# Reading an antibody interface on a bacterial exonuclease

The target is a single-stranded DNA-specific 5'-3' exonuclease from Comamonadaceae: MESAGLDELAGRIDGVAQAVLRLTAQLEMDGFMLGPRLTQAWREARPEHLALGVQLQASRKVLLQMAEQLDAARENRLVCQ

The starting binder is an antibody Fv: VH: QVQLQESGPGLVKPSETLSLTCTVSGFSMSNNLWHWVRQAPGKGLEWLGVINDEGNKNYNTPFTSRLTISVDTSKNQFSLKLSSVTAADTAVYYCARLQASSPQHWGQGTLVTVSS VL: EIVLTQSPDFQSVTPKEKVTITCRASQSVVNMLHWYQQKPDQSPKLLIKHASRLESGIPSRFSGSGSGTDFTLTINSLEAEDAATYYCQQSDTLPRTFGQGTKLEIK

Predicted structure:
């Protein structure tokens, strides 16, 4: 797969992750779920000792990044109040 | 690689304004929260406030009337001003990046003494 | 404001013993509770984040547990270098708050 094709795939994956982050942030802001419990579940979904191989390591990295982004957005909303 | 460094006067007279600057190097200020924390000699840690790169801020309740935190992203700096100081404001002041899910970064701390 | 109450305030401990420090929050912080170690004349050092996640570079003798309002920091086999003051901190709600600290000394 050429470099340009990998860049496009990475962009499509980021698009889906951003859509999920925005949906979950909206549900949290509207009071439909407890965000810290969701991000804890994302952090635990791919334990390091079970994430064997390139595919599961990449999956784990995305989940950890999304958890960080949702937690950061929550704290930033508190700062902006 | 990432460094936070506090700077400012170490001695401030009562009733005057304590002013400190934190210089951030090796890291972009964008999409981060920048904190001030202090510790009086022999005492525990006390959170003072936070600012984001857009200038939105939140102060600990006892300080809302005296504390100003500001940011200058063009200089990679954020600052603290505490007005009308007394001896109770004598403390080591830390600037920090307190991301819970990524490495935290703390300045070395700078002692500010409030004395006549 | 969420008040964090640590126990004990002070403990003198024999090397190799197990040490337990507790932190109780005045309301639930879910798992947004973190543990710091501070030695004299040093900045606080993050040990445990999100109640139980060991920070990179921290020895495995440190562990954390708990959720909601009750949290525990455990040092399974105390070493001389662990003499320090320990703080819990919550990041669920602004203002962020710290516990009052637990000072550990070596007998």
């Amino acid at each position: 797969m050429e470099s340009a094709g990998l860049d496009e795939l990475a962009g499509r994956i980021d698009g889906v992750a951003q859509a999920v982050l925005r949906l979950t942030a909206q549900l949290e802001m509207d009071g439909f779920m407890l965000g810290p419990r969701l991000t804890q579940a994302w952090r635990e979904a791919r334990p390091e000792h079970l994430a064997l191989g390139v595919q599961l390591q990449a999956s784990r990295k995305v989940l950890l990044q999304m958890a960080e982004q949702l937690d950061a957005a929550r704290e930033n909303r508190l700062v902006c109040q | 690689q990432v460094q936070l460094q506090e700077s400012g006067p170490g001695l401030v007279k009562p009733s005057e304004t304590l002013s400190l600057t934190c210089t951030v190097s090796g890291f972009s200020m964008s999409n981060n929260l920048w904190h001030w924390v202090r510790q009086a000699p022999g005492k525990g840690l006390e959170w003072l406030g936070v600012i984001n790169d857009e200038g939105n801020k939140n102060y600990n309740t006892p300080f809302t009337s005296r504390l100003t935190i500001s940011v200058d992203t063009s200089k990679n700096q954020f600052s603290l001003k505490l007005s009308s100081v007394t001896a109770a404001d004598t403390a080591v002041y830390y600037c920090a990046r307190l991301q819970a899910s990524s490495p935290q970064h703390w300045g070395q701390g700078t002692l500010v003494t409030v004395s006549s | 404001e969420i008040v964090l109450t640590q126990s004990p305030d002070f403990q003198s401990v024999t090397p190799k013993e197990k040490v337990t420090i507790t932190c109780r929050a005045s309301q639930s912080v879910v798992n947004m509770l973190h543990w710091y170690q501070q030695k004299p004349d040093q900045s606080p050092k993050l040990l445990i984040k999100h109640a139980s996640r060991l920070e990179s570079g921290i020895p495995s003798r440190f562990s954390g547990s708990g959720s909601g309002t009750d949290f525990t920091l455990t040092i399974n086999s105390l070493e001389a270098e662990d003499a320090a003051t320990y703080y819990c901190q919550q990041s669920d709600t602004l203002p962020r708050t710290f516990g009052q600290g637990t000072k550990l000394e070596i007998k």

The site is mostly helical. At one end, target Leu78 and Val79 meet light-chain Leu94, with heavy-chain Leu33 and Val50 also covering Val79. Nearby, target Glu75 forms a salt bridge with light-chain Arg96, and target Glu68 touches heavy-chain Ser101. CDR-L1 covers another stretch, around target Pro36 and Gln40.

Every structure and effect described here comes from a computer model's assessment of the interface, not from measurement. Residues are numbered sequentially along each chain, without an antibody numbering scheme. Each candidate is compared with the baseline, the best design so far.

## CDR-H3 and the light-chain loops

The first candidate combines heavy-chain p.Ser101Gly/light-chain p.Leu94Arg, and the modelled interface deteriorates. No reliable pose emerges, so any explanation is an inference. Glycine removes the side chain that touched target Glu68, while arginine puts a charge where leucine suited the nonpolar target Leu78 and Val79. Either could be responsible.

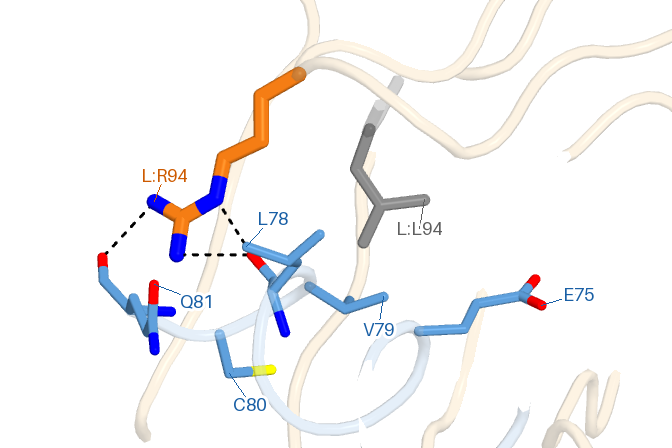
Light-chain p.Leu94Arg, with the old side chain in gray, the new one in orange, and target residues including Leu78 and Val79 in blue. Each close-up shows one of several predicted models, with close polar atoms joined by dashes; a bond that most other predictions lack is treated as absent in the text.

With heavy-chain p.Asn31Gly/light-chain p.Asn31Ser, the modelled interface improves, and both mutations enter the baseline. Heavy-chain position 31 has no consistent target contact either way. The light-chain serine still rests against target Gln40 but loses asparagine's hydrogen bond.

The gain may lie elsewhere. Light-chain Lys49 now forms a salt bridge with target Glu68, light-chain Met32 reaches target Asp71, and heavy-chain Gln99 meets target Ala72, although heavy-chain Ser101 slips away from Glu68. Neither mutation can take the credit alone.

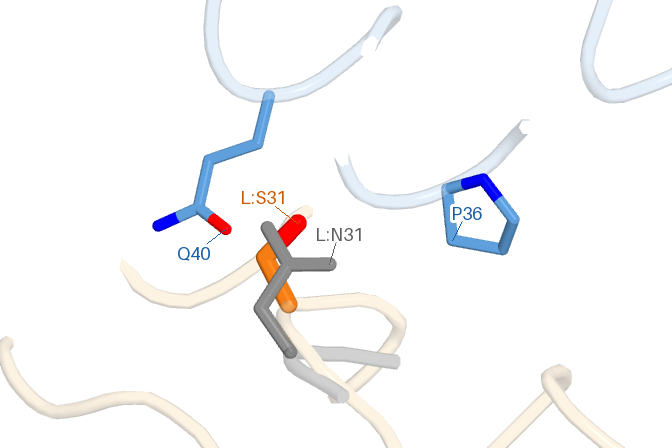
Light-chain p.Asn31Ser beside target Pro36 and Gln40.

Heavy-chain p.Ser101Lys is expected to make a much stronger binder and is carried forward. Serine only grazed target Glu68, whereas the long lysine lies against target Gln69 and Ala72. Heavy-chain Ala100 settles onto target Asp71 and replaces heavy-chain Gln99 at Ala72. Light-chain Ser67 gains a hydrogen bond to target Gln40, and light-chain Arg53 moves clear of the similarly charged target Arg60. Lysine's reach and positive charge plausibly suit this acidic helix, though it forms no salt bridge.

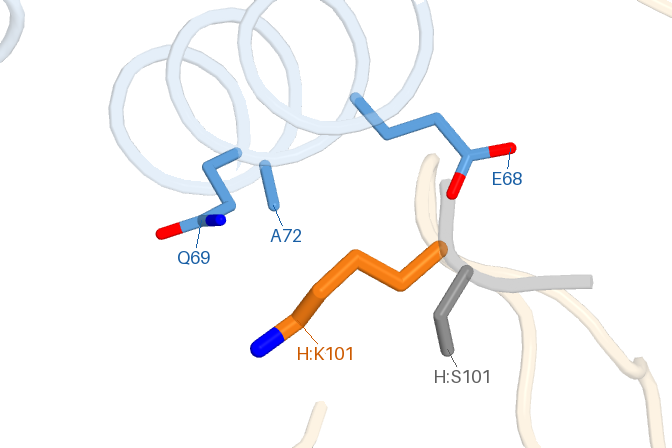
Heavy-chain p.Ser101Lys with target Glu68, Gln69 and Ala72.

## Along the acidic helix

Heavy-chain p.Ser102Arg/light-chain p.Arg96Phe is far less likely to bind, by the model, which cannot place it with confidence. Phenylalanine cannot reproduce arginine's salt bridge to target Glu75. The heavy-chain mutation also adds bulk where serine just brushed target Glu68, so the cause remains ambiguous.

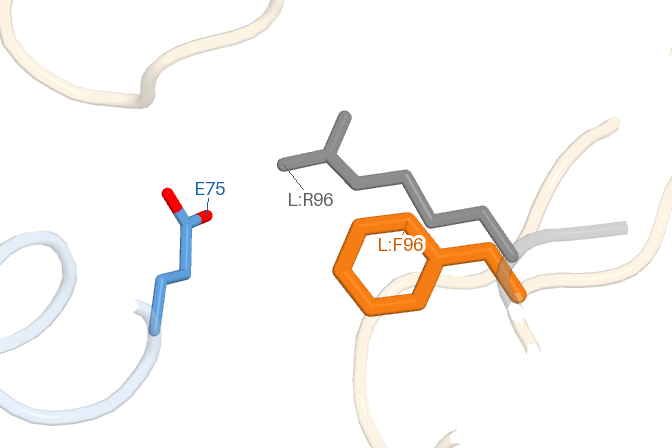
Light-chain p.Arg96Phe with target Glu75.

The pairing heavy-chain p.Asn52Val/p.Ala100Phe is computed to be highly unfavorable, and its pose is uncertain. Valine lacks the amide that hydrogen-bonded to target Asn76. Alanine sat against target Asp71 and Ala72, with its backbone hydrogen-bonded to Glu75, and a phenyl ring may not fit so close to the helix.

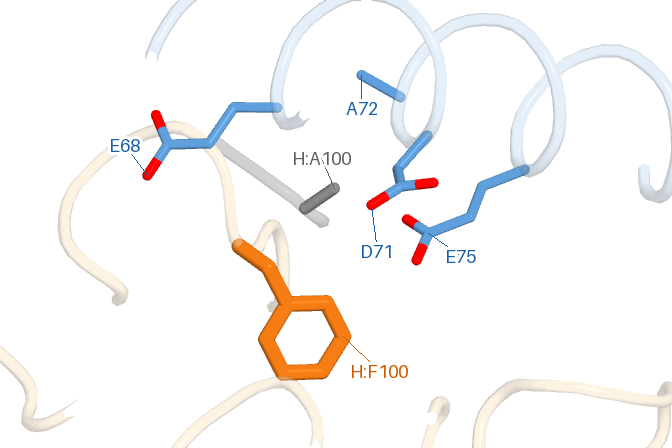
Heavy-chain p.Ala100Phe, laid onto the baseline pose, with target Asp71, Ala72 and Glu75.

After heavy-chain p.Lys57Thr/p.Lys101Ser, the modelled interface deteriorates sharply. Position 57 stays at the fringe of target Val79, while serine at 101 contacts target Glu68 instead of Gln69 and Ala72. Heavy-chain Ala100 loses its packing on the helix, and heavy-chain Asn56 leaves Val79. This looks like the earlier lysine gain running in reverse.

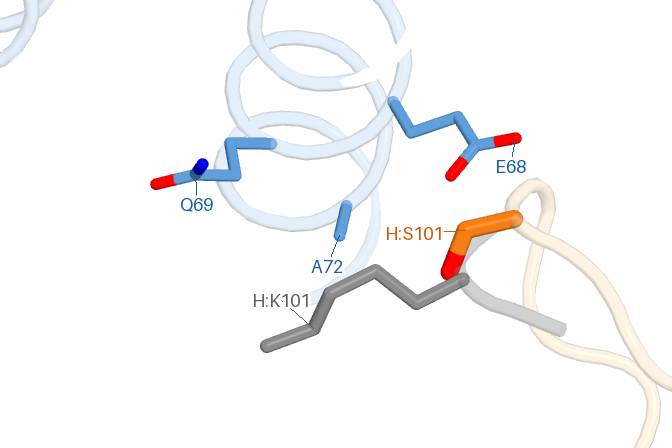
Heavy-chain p.Lys101Ser beside target Glu68, Gln69 and Ala72.

Heavy-chain p.Lys57Thr alone is computed to be about neutral, so the baseline stays. Both side chains merely skim target Val79. Some packing on target Ala72 and Val79 lapses elsewhere, at little apparent cost. That points to the loss of heavy-chain Lys101 as the previous candidate's problem.

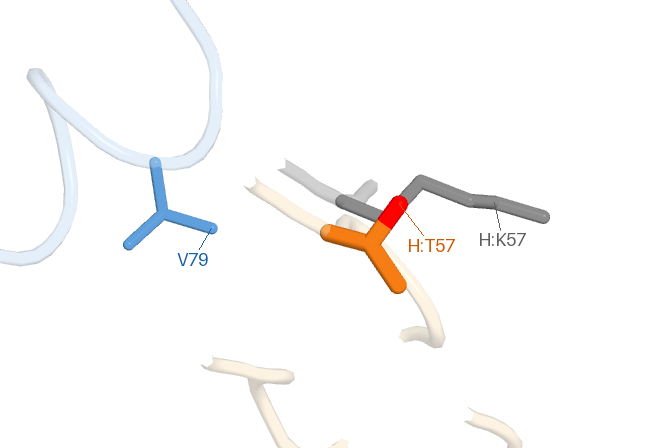
Heavy-chain p.Lys57Thr near target Val79.

## Around target Glu68 and Glu75

Light-chain p.Ser91Glu is expected to give a much weaker binder. The original serine sits just within reach of target Glu75. The candidate has no dependable pose, but a reasonable inference is that a larger, negative side chain repels that glutamate or crowds its salt bridge.

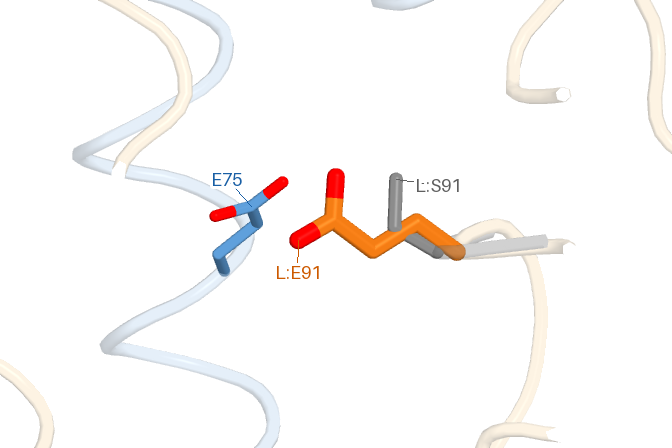
Light-chain p.Ser91Glu, overlaid on the baseline pose, with target Glu75.

By the model, heavy-chain p.Lys57Val/p.Lys101Asn is much less likely to bind. No convincing complex forms. Position 57 had little contact to lose, so suspicion falls on the short, neutral asparagine, which may be unable to match lysine's packing across target Gln69 and Ala72.

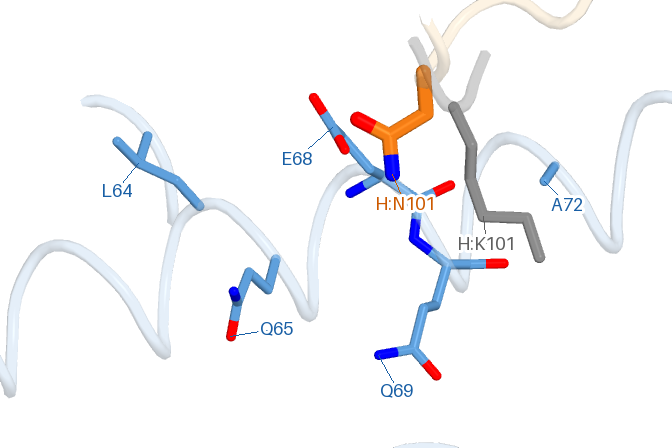
Heavy-chain p.Lys101Asn, placed on the baseline pose, with target residues including Glu68, Gln69 and Ala72.

Light-chain p.Lys49Arg/p.Arg96His is computed to be strongly unfavorable. The salt bridges to target Glu68 and Glu75 both vanish, and neither new residue holds a contact. Light-chain Ser67 also loses its hydrogen bond to target Gln40. Histidine is shorter than arginine and mostly uncharged, while at position 49 keeping the charge does not keep the bridge in this pairing.

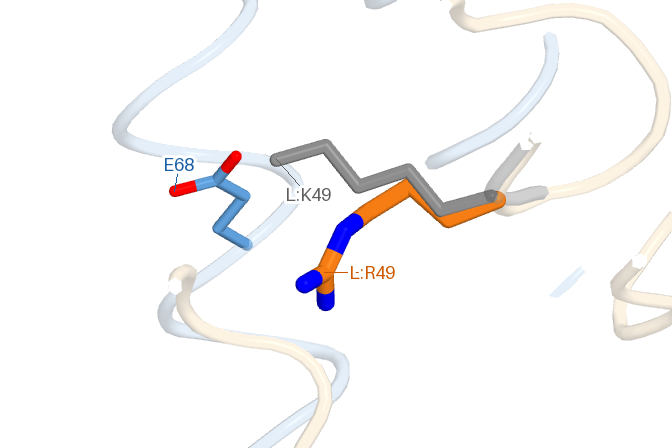
Light-chain p.Lys49Arg with target Glu68.

## The flanks at target Val79 and Arg43

Heavy-chain p.Leu33Ile leaves the modelled interface essentially unchanged and is not retained. Isoleucine covers target Glu75, Asn76 and Val79 just as leucine does, while heavy-chain Asn52 takes over a Val79 contact from Asn56. Either aliphatic shape seems to fit.

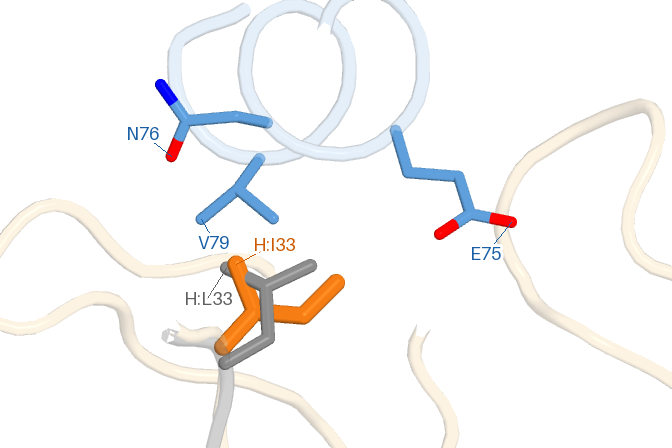
Heavy-chain p.Leu33Ile against target Glu75, Asn76 and Val79.

With heavy-chain p.Lys101Ala/light-chain p.His50Gln, the modelled interface deteriorates greatly. Alanine, like serine, touches target Glu68 instead of Gln69 and Ala72. Glutamine keeps histidine's hydrogen bond to target Arg43 and adds one to Asp71, but no longer packs against Arg43. Light-chain Arg53 also brings its positive charge near Arg43. The extra hydrogen bond does not rescue the pair, and both mutations may contribute to the loss.

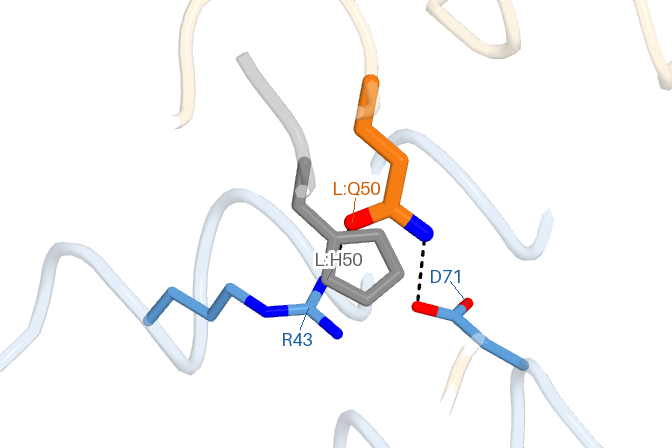
Light-chain p.His50Gln with target Arg43 and Asp71.

Heavy-chain p.Asn56Tyr/p.Lys57Val is about as likely to bind as the baseline, by the model, and is set aside. Tyrosine retains asparagine's contact with target Cys80 but not Val79, and valine remains as peripheral as lysine. Tolerance of valine here strengthens the case against the asparagine at heavy-chain position 101 that accompanied it earlier.

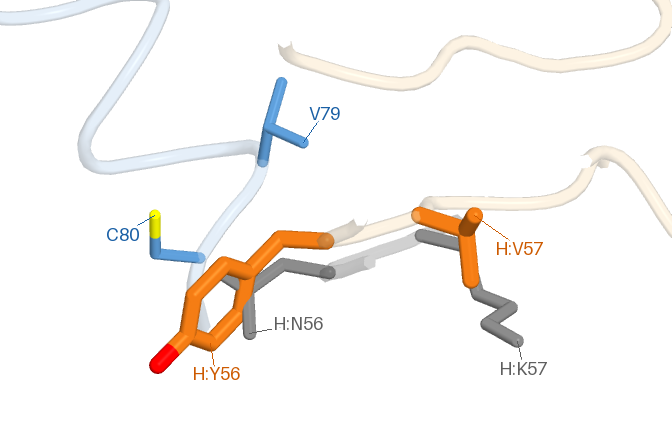
Heavy-chain p.Asn56Tyr/p.Lys57Val near target Val79 and Cys80.

The candidate carrying heavy-chain p.Leu33His is expected to be a far weaker binder. Leucine nestled against target Glu75, Asn76 and Val79, whereas histidine yields no trustworthy pose. Since isoleucine is tolerated, the likely difficulty is a flat, polar ring in a place suited to aliphatic packing.

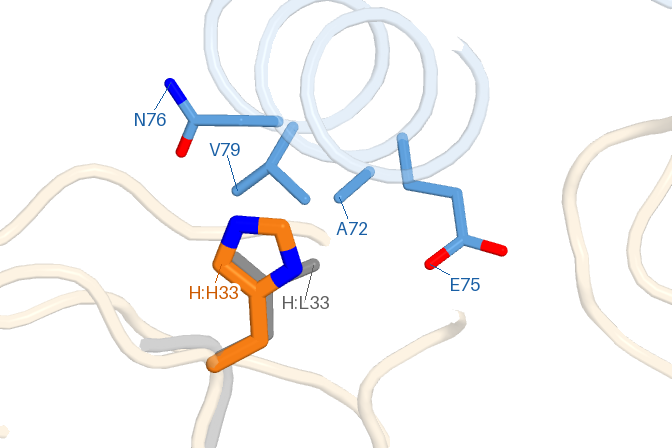
Heavy-chain p.Leu33His, laid onto the baseline pose, with target Ala72, Glu75, Asn76 and Val79.

## Target Pro36 and the heavy-chain loops

Heavy-chain p.Lys57Thr/light-chain p.Asp92Leu is computed to be favorable and becomes the baseline. Aspartate hardly engaged target Pro36 or Leu78, but leucine packs against the proline's nonpolar ring. Because the threonine was neutral alone, leucine probably supplies the gain. It comes despite losing the salt bridge from light-chain Lys49 to target Glu68, and despite light-chain Arg53 again approaching target Arg60.

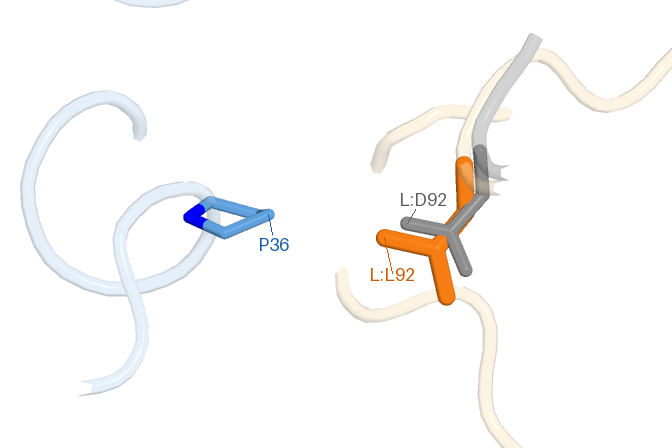
Light-chain p.Asp92Leu beside target Pro36.

Heavy-chain p.Asn52Thr/p.Ala100Ser makes little difference to the modelled interface, and the baseline stands. Threonine trades a hydrogen bond to target Asn76 for packing on Val79. Serine keeps alanine's contact with target Asp71 and hydrogen-bonds to Glu75 through both backbone and side chain. The light-chain Lys49 salt bridge also returns. These gains and losses may cancel, or each may be minor.

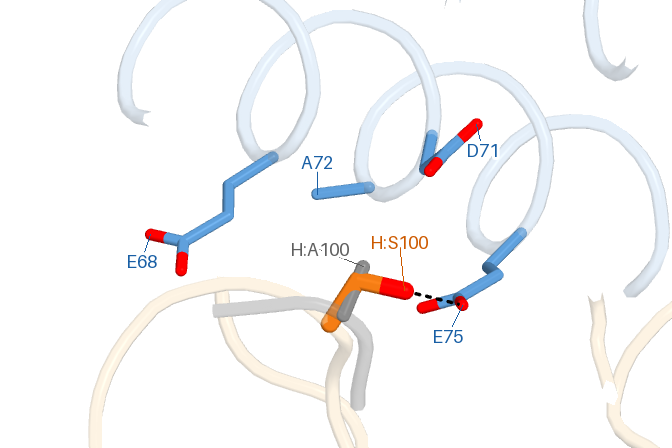
Heavy-chain p.Ala100Ser with target Glu68, Asp71, Ala72 and Glu75.

## The whole interface

The best design carries heavy-chain p.Asn31Gly/p.Lys57Thr/p.Ser101Lys and light-chain p.Asn31Ser/p.Asp92Leu: VH: QVQLQESGPGLVKPSETLSLTCTVSGFSMSGNLWHWVRQAPGKGLEWLGVINDEGNTNYNTPFTSRLTISVDTSKNQFSLKLSSVTAADTAVYYCARLQAKSPQHWGQGTLVTVSS VL: EIVLTQSPDFQSVTPKEKVTITCRASQSVVSMLHWYQQKPDQSPKLLIKHASRLESGIPSRFSGSGSGTDFTLTINSLEAEDAATYYCQQSLTLPRTFGQGTKLEIK

It is expected to be a much stronger binder than the starting antibody, although confidence in its predicted interface is only moderate.

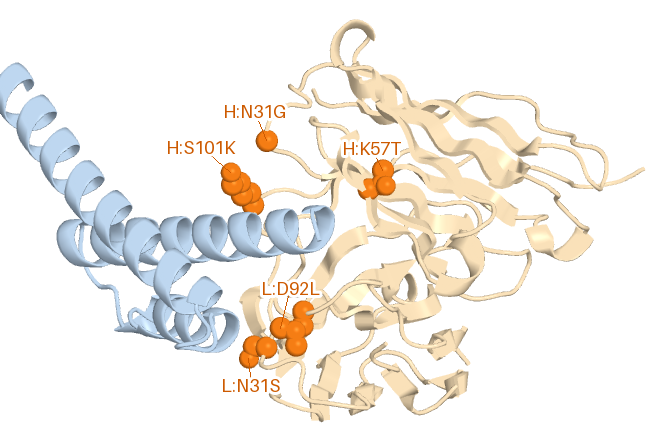
The final complex, with the target in pale blue, the binder in pale orange, and side chains that differ from the start as orange spheres.

Along the target's acidic helix, the predictions favor long, positive side chains. Heavy-chain Lys101 is the clearest case, ending up against target Glu68 and Ala72, and every candidate that replaces it fares much worse. Light-chain Arg96 appears worth keeping opposite target Glu75, although it is never mutated alone. A small residue, alanine or serine, seems to suit heavy-chain position 100.

On either side, the predictions favor aliphatic packing: leucine or isoleucine at heavy-chain position 33, leucine at light-chain position 92 against target Pro36, and probably light-chain Leu94 against target Leu78 and Val79. Heavy-chain positions 56 and 57 are more forgiving. The predictions argue against glutamate at light-chain position 91, histidine at heavy-chain position 33 and, less certainly, bulk at heavy-chain position 100, where the loop runs close to the helix.